# Mutating an antibody Fv against UPF0147 protein ENF95_01535

A tryptophan, the only one in the target sequence, stood out on the mostly helical patch of UPF0147 protein ENF95_01535 that this Fv was modelled against. Around it lay a mixture of aliphatic, amide and acidic side chains.

Target sequence: MDIETIIQALSQIKDDRTVPKNIRASCEECIKDLQNENEELSVRINACISTLDEVSNDPNIPSYTRTQIWNIVSMLEALQHSS

Starting Fv: VH: QVQLVQSGAEVKKPGSSVKVSCKASGGTSGSNPVSWVRQAPGQGLEWMGWINTLRGITNYAQKFQGRVIITADESSNTAYMELNSLKSEDTAVYYCAKGMLELIDIKTIRVILPLDIWGQGTMVTVSS VL: DIVLTQTPLSLPVSLGDQASISCRSSQSLLLSDGNSALHWYLQKPGQSPKLLIYKASNRFSGVPDRFSGSGSGTDFTLKISRVEAEDLGVYFCSQLDLDRPGTFGAGTKLELK

Here is the predicted structure of the unmutated complex.
Amino acid sequence: MDIETIIQALSQIKDDRTVPKNIRASCEECIKDLQNENEELSVRINACISTLDEVSNDPNIPSYTRTQIWNIVSMLEALQHSS
Amino acid sequence: QVQLVQSGAEVKKPGSSVKVSCKASGGTSGSNPVSWVRQAPGQGLEWMGWINTLRGITNYAQKFQGRVIITADESSNTAYMELNSLKSEDTAVYYCAKGMLELIDIKTIRVILPLDIWGQGTMVTVSS
Amino acid sequence: DIVLTQTPLSLPVSLGDQASISCRSSQSLLLSDGNSALHWYLQKPGQSPKLLIYKASNRFSGVPDRFSGSGSGTDFTLKISRVEAEDLGVYFCSQLDLDRPGTFGAGTKLELK
């Protein structure tokens, strides 16, 4: 499992028209953060996790999207700990 | 290498509760996610639930819904499983295990959780 | 819940034999990308279970190549090409992902004749 796979997963949410605009925009911002090769990977992952944590608490998030966000966070945490 | 070390064996009376701990060591952060699996004497394995130890998000097997509480303390790299209203049939070895994560469907964002690291097990005996 | 049915429940062998263990799922474990979410574990006497095979056919790190997994959807097989003494114990199939409650088969005890 690698960072490109996580970016593809985020893109599924970003492009899902049933997902509110602010949540889609947050996923796009995570993609940009993860692609910022000027930062260390751990910094990129932590920035994305922080954004997704806020998104998961949004009262308008669809239930299926919250589950997808949690799965992505789990993958990011595993990637960070595998170095 | 991450290792999972569980609390010691317990003897409990029916109607009481038990709380088993699972401490991750040898890693920089705790295991995530952590699953709990039990095995009654001479029986097979039974999955109880898992926790995302950083977010506190849980998923419980329906059989244990309402009786099991899985928690985590990130600062001590420890997960806990509490089982309430114990009966004699809850006598078992209780394992914690760490799952290895792999994305298996990009479109639905489905993630598998094979259990690659297991604790040593904790025997809980419920005497009738 | 998904029921996993293993056969046989007991498999007596001599060392060097080929062994074959079956797991059948009550529902398809096939995912939209063609993978199957079926895993195999070995539990040796007095030990915790250990992961052998994940996603039906992928050997976990350090697992000898005499172990192979196959199958898709509802029917899965674990094969051991030449049984060694360290392979004795109980084999479990399992399904587990982040979205669905996990389940295990009843186990197959691989033992000496």

Every structure and every effect on binding here was a computational judgement drawn from a predicted interface, and nothing was measured. H: and L: mark the binder's heavy and light chains, and residues without a prefix belong to the target. Numbering runs sequentially along each chain.

In the starting model, CDR-H3 laid hydrophobic side chains across the target's helices, CDR-H2 met Trp70, Asp53 and Glu77, and CDR-L3 reached Asn71. Each mutant was compared with its parent sequence, the best design up to that point.

## H:Ser29→Gln and H:Ile109→Gln

Here's what H:Ser29→Gln with H:Ile109→Gln did to this binder: it sharply lowered predicted affinity. H:Ser29 in CDR-H1 had only grazed His81. H:Ile109 in CDR-H3 had nestled among Ala9, Gln12, Ile13, Gln68 and Ile72, with a backbone hydrogen bond to Asn71. The mutant could not be placed reliably on the target. A polar amide in that largely greasy pocket seemed the likelier cause, although the mutations were not separated.

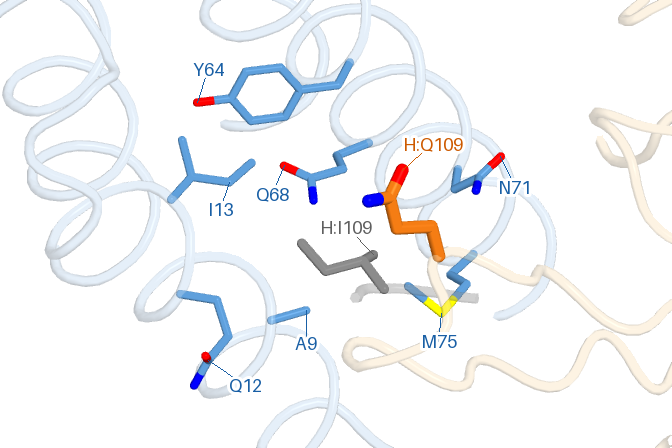
H:Ile109→Gln overlaid on the parent's pose, with the old side chain gray, the new one orange, and target residues including Ala9, Ile13 and Gln68 blue. Dashes in these pictures mark polar contacts in a single prediction; the text goes by what most predictions agree on, which may be fewer bonds.

## H:Thr108→Ser and H:Ile109→Thr

The computed outcome of H:Thr108→Ser with H:Ile109→Thr was a less stable complex. H:Thr108 had made only glancing contact with Gln68, while its neighbour filled the pocket. Threonine keeps isoleucine's β-branch, but it is shorter and carries a hydroxyl, so it plausibly left the space by Ile13 and Ile72 underfilled. No dependable pose emerged to confirm this.

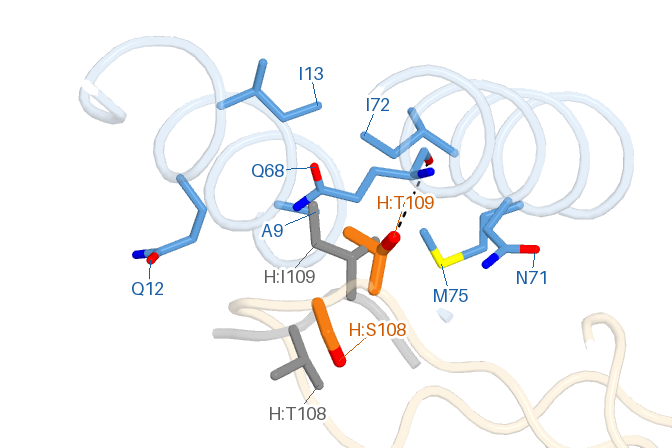
H:Thr108→Ser and H:Ile109→Thr with target residues including Ile13, Gln68 and Ile72.

## H:Leu103→Met and L:Leu98→Ile

On this prediction, H:Leu103→Met with L:Leu98→Ile made binding much weaker. H:Leu103 in CDR-H3 had rested against Thr5 and Met75, and L:Leu98 in CDR-L3 against Asn71. The mutant's position on the target was uncertain. Both replacements were still hydrophobic, which suggested that shape mattered at one or both sites.

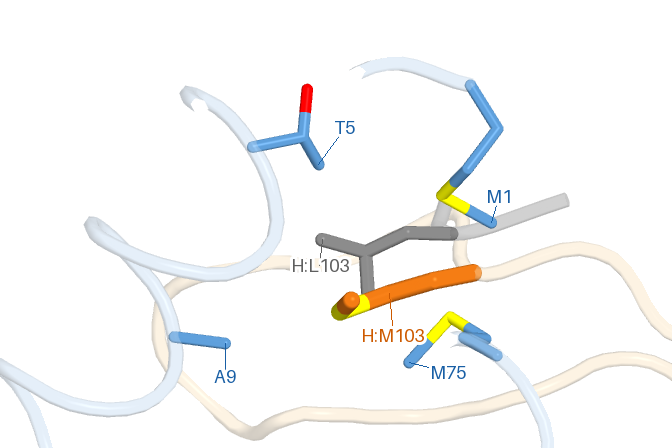
H:Leu103→Met beside the target's Met1, Thr5, Ala9 and Met75.

## H:Ile109→Asp

The H:Ile109→Asp mutant's affinity was predicted to sink far below that of the parent sequence. This mutation isolated the pocket position, and it left no trustworthy binding mode. Burying a carboxylate beside Ala9, Ile13 and Ile72 would strip away its water without supplying a countercharge. A need for nonpolar bulk here fitted the glutamine, threonine and aspartate results alike.

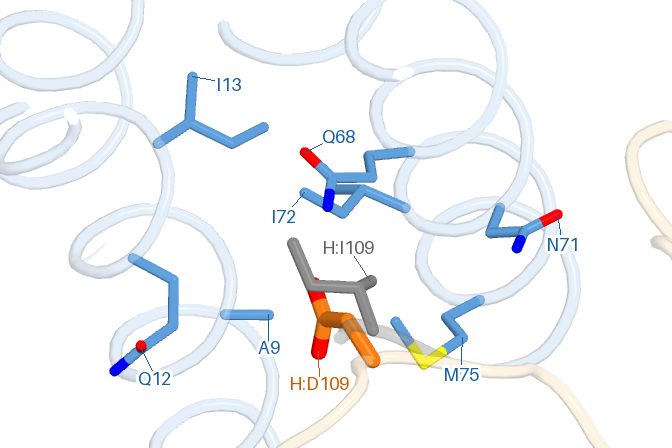
H:Ile109→Asp overlaid on the parent's pose, among target residues including Ala9, Ile13 and Ile72.

## H:Lys107→Thr and H:Val111→Lys

Together, H:Lys107→Thr and H:Val111→Lys cut modelled affinity steeply. Within CDR-H3, H:Lys107 had merely brushed Gln12, whereas H:Val111 had sat against Asn71 and Met75. The new contacts could not be read with confidence. A long, charged lysine probably suited valine's snug site poorly, though the other mutation may have contributed.

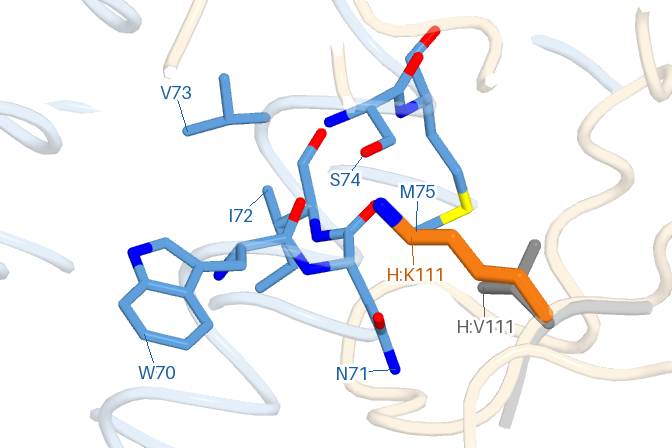
H:Val111→Lys overlaid on the parent's pose, alongside the target stretch from Trp70 to Met75.

## H:Gly30→Ser

H:Gly30→Ser left the predicted stability of the complex about unchanged. The CDR-H1 glycine had skimmed His81, and the serine made no consistent target contact. This rim position apparently had room for a small side chain but gained nothing from it. The starting Fv remained the parent sequence.

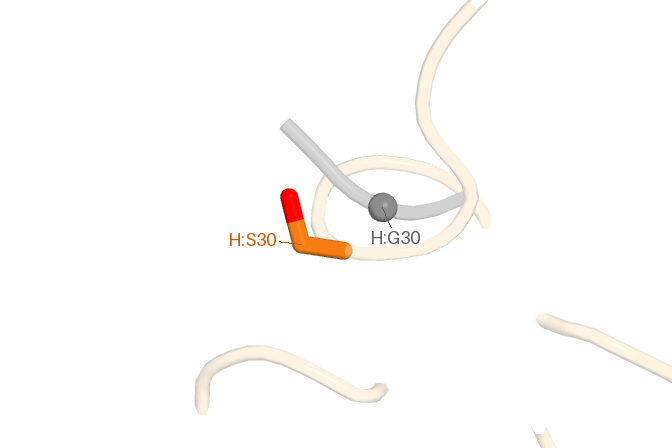
H:Gly30→Ser, with no target residue near enough to be drawn.

## H:Asn52→Phe and H:Ile57→Leu

Binding was expected to be weaker with H:Asn52→Phe and H:Ile57→Leu. In CDR-H2, H:Asn52 had hydrogen-bonded to Ser74 and Glu77, and H:Ile57 had leaned on Trp70. Phenylalanine cannot make those hydrogen bonds, and leucine would present a different shape to the indole. With no reliable pose for the mutant, either explanation remained open.

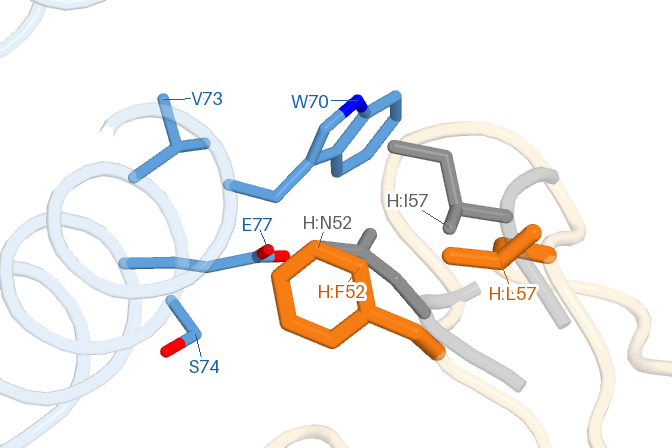
H:Asn52→Phe and H:Ile57→Leu with the target's Trp70, Val73, Ser74 and Glu77.

## H:Gly30→Ser and L:Asp33→Asn

With H:Gly30→Ser and L:Asp33→Asn, computed affinity rose above that of the parent sequence. H:Ser30 grazed His81 much as glycine had, and neither residue at L:33, in CDR-L1, held a steady target contact. Elsewhere, H:Asn52 lost its hydrogen bond to Ser74.

Since the serine alone had been neutral, the gain pointed to L:Asn33 or to the combination. Removing a negative charge might help against an acidic target, but the contacts did not explain the result. Both mutations were carried forward.

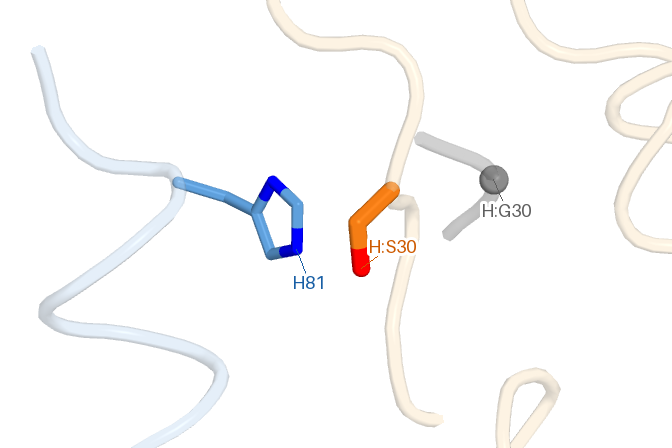
H:Gly30→Ser next to the target's His81.

## H:Asn32→Ser and H:Ile106→Tyr

What H:Asn32→Ser and H:Ile106→Tyr did was lower predicted affinity. Position H:32 had no lasting target contact before or after. H:Ile106 in CDR-H3 had covered Gln8, Ala9 and Gln12, whereas tyrosine lay against Thr5 and Gln8 and hydrogen-bonded to the latter. H:Ile109 also lost its contact with Gln12. The larger ring may have nudged the loop out of place, at a cost the new hydrogen bond did not repay, but it was never tried alone.

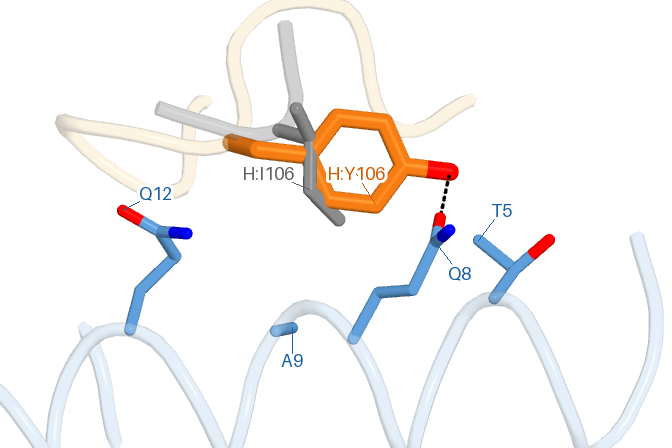
H:Ile106→Tyr with the target's Thr5, Gln8, Ala9 and Gln12.

## L:Asp99→Gly

The outcome of L:Asp99→Gly was a destabilized complex in the model. The CDR-L3 aspartate had hydrogen-bonded to Asn71, while glycine scarcely reached Thr67 and Asn71. A new hydrogen bond from H:Ser31 to the backbone of Ala78 did not make up the difference. The loss of a polar partner for Asn71, perhaps with a floppier loop, was a reasonable explanation.

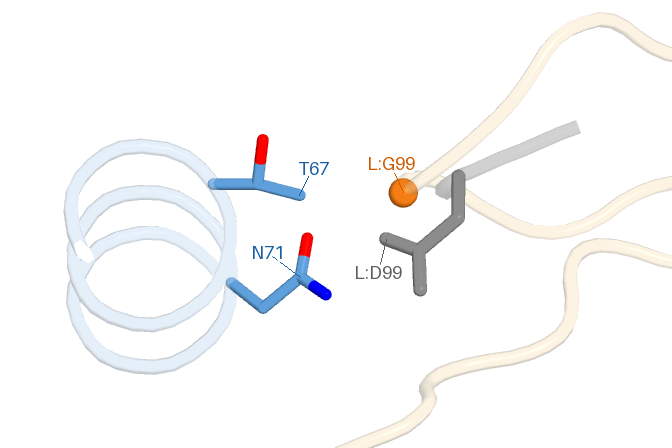
L:Asp99→Gly with the target's Thr67 and Asn71.

## L:Leu98→Ile

On this prediction, L:Leu98→Ile alone made binding far weaker. Leucine had lain against Asn71, and the isoleucine mutant found no convincing pose. Moving the branch closer to the backbone may have spoiled that fit or distorted CDR-L3. This mutation could therefore have accounted for the earlier loss alongside H:Leu103→Met, leaving the methionine's own effect unknown.

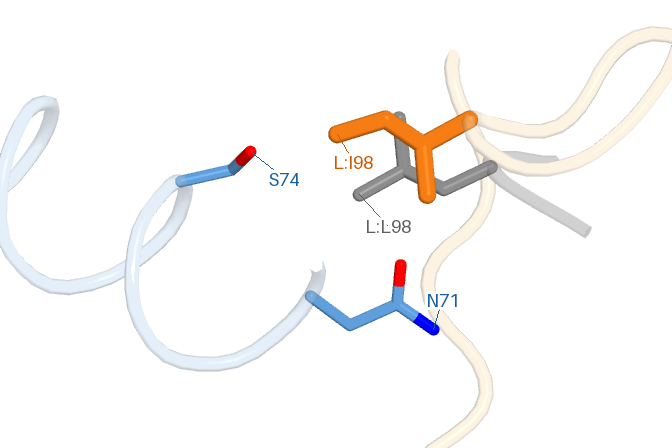
L:Leu98→Ile beside the target's Asn71 and Ser74.

## H:Arg55→Gly

The H:Arg55→Gly mutant's expected affinity fell far below that of the parent sequence. In that parent, the CDR-H2 arginine had formed a salt bridge with Glu77 and stretched along Trp70 and Val73. Glycine offered neither charge nor packing surface, which probably explained why the mutant could not be positioned with any certainty.

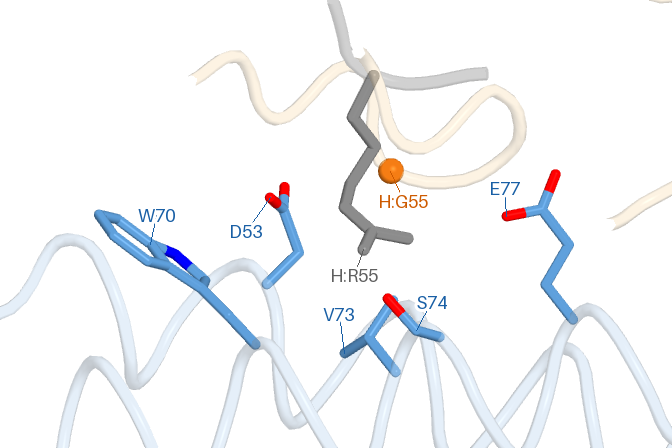
H:Arg55→Gly with the target's Asp53, Trp70, Val73, Ser74 and Glu77.

## L:Leu31→Tyr

Here's what L:Leu31→Tyr did: it raised predicted affinity by a large margin. Neither leucine nor tyrosine at this CDR-L1 position touched the target consistently, so direct contacts gave no explanation. The ring might have braced neighbouring loops, but that was only a guess. The mutation joined the parent sequence.

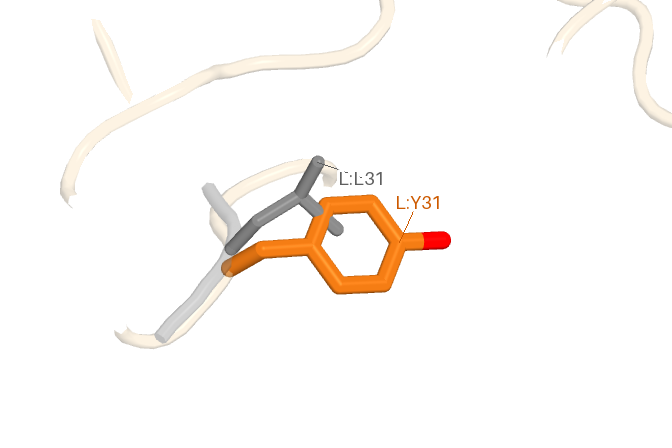
L:Leu31→Tyr, with no target residue within drawing range.

## H:Leu54→Val and H:Arg55→Ala

H:Leu54→Val with H:Arg55→Ala was computed to destabilize the complex. Valine kept the leucine's packing against Glu77. The arginine, however, had been bridging to both Asp53 and Glu77 in this parent, and alanine hardly reached Glu77. Lost charge pairing was the likeliest cause, in line with the glycine result.

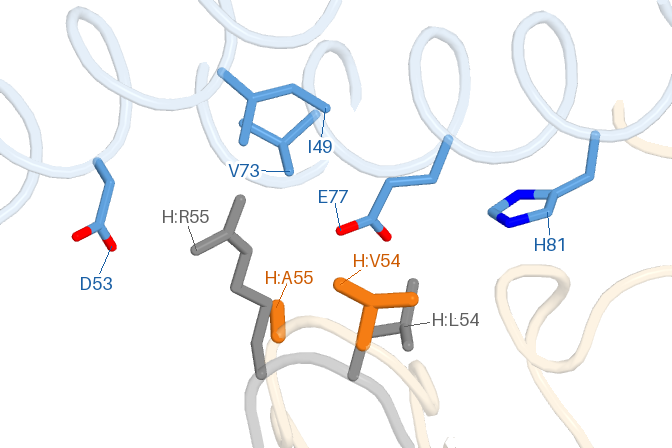
H:Leu54→Val and H:Arg55→Ala with the target's Ile49, Asp53, Val73, Glu77 and His81.

## H:Pro33→Ile and H:Leu54→Val

As modelled, H:Pro33→Ile with H:Leu54→Val made binding stronger. The CDR-H1 proline had had no steady target contact, and isoleucine just reached Ser74. Valine only brushed Glu77, where leucine had sat more closely. Such light contacts did not explain the gain, and replacing proline may instead have let the loop settle differently.

Neither mutation could take sole credit, and both were kept. Valine's presence in an improved design also supported blaming the alanine for the previous loss.

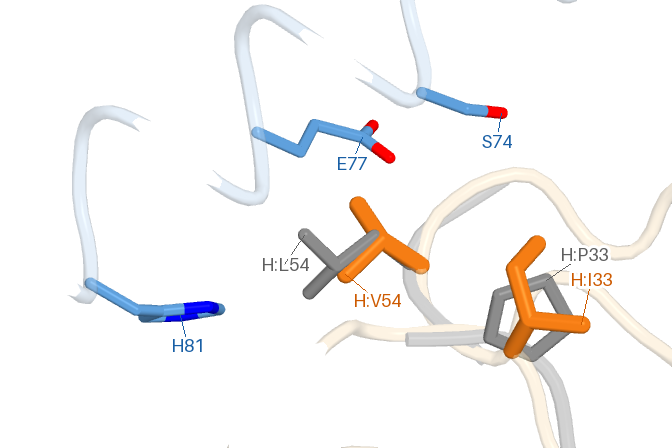
H:Pro33→Ile and H:Leu54→Val with the target's Ser74, Glu77 and His81.

## H:Ile57→Val and L:Asp99→Thr

With H:Ile57→Val and L:Asp99→Thr, predicted affinity dropped below that of the parent sequence. Valine still met Trp70, and threonine kept a hydrogen bond to Asn71 while adding contact with Thr67, so the contacts showed no obvious loss. Valine may have covered less of the indole, or a hydroxyl may have partnered Asn71 less well than a carboxylate. Neither mutation was kept.

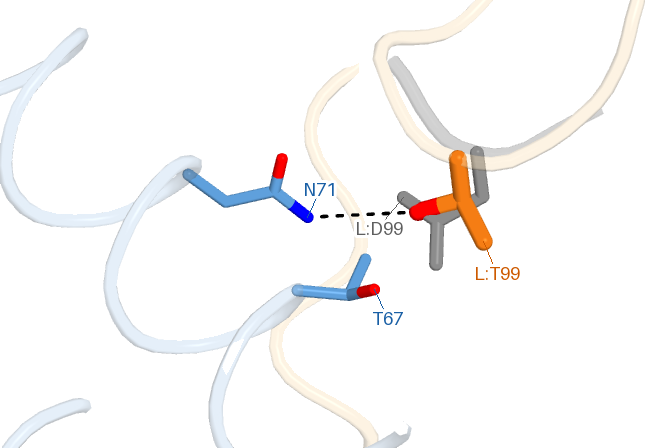
L:Asp99→Thr with the target's Thr67 and Asn71.

## The final design and what the target wanted

The best design carried H:Gly30→Ser, H:Pro33→Ile, H:Leu54→Val, L:Leu31→Tyr and L:Asp33→Asn. Its interface was modelled with confidence, and it was predicted to bind far better than the starting Fv.

Final Fv: VH: QVQLVQSGAEVKKPGSSVKVSCKASGGTSSSNIVSWVRQAPGQGLEWMGWINTVRGITNYAQKFQGRVIITADESSNTAYMELNSLKSEDTAVYYCAKGMLELIDIKTIRVILPLDIWGQGTMVTVSS VL: DIVLTQTPLSLPVSLGDQASISCRSSQSLLYSNGNSALHWYLQKPGQSPKLLIYKASNRFSGVPDRFSGSGSGTDFTLKISRVEAEDLGVYFCSQLDLDRPGTFGAGTKLELK

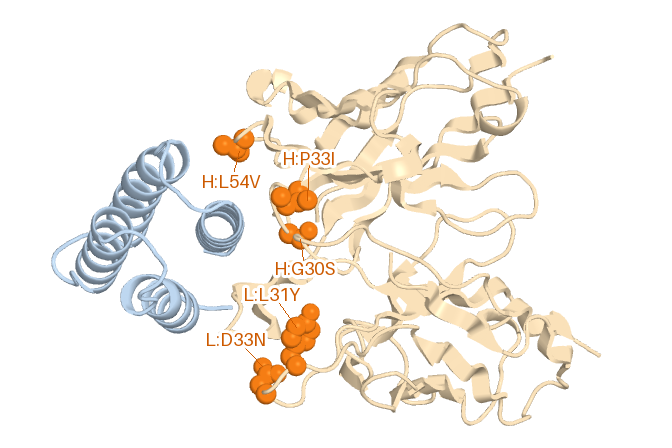
The whole final complex, with the target pale blue, the binder pale orange, and side chains that differ from the start as orange spheres.

The predictions favored an aliphatic CDR-H3 face, with H:Ile109 in the pocket lined by Ala9, Ile13 and Ile72. Around it, H:Leu103 and H:Val111 met Met75, H:Ile106 met Gln8 and Gln12, and H:Leu101 met Ser74, though none of those was mutated alone. At Asn71, the preferred light-chain partners were leucine at L:98 and a hydrogen-bonding aspartate at L:99.

In CDR-H2, the favored arrangement had positively charged H:Arg55 pairing with Asp53 and Glu77, polar H:Asn52 bonding to Glu77, and hydrophobic H:Ile57 against Trp70. The final model also showed hydrogen bonds from H:Asn32 to His81 and from the H:Thr108 backbone to Gln68.

The predictions argued against putting polar or charged residues into the hydrophobic core, trimming the arginine, or assuming that a leucine-to-isoleucine swap was harmless. They favored keeping the central contacts intact and varying the surrounding loop positions, where every computed gain arose from residues with little or no target contact in the improved mutants.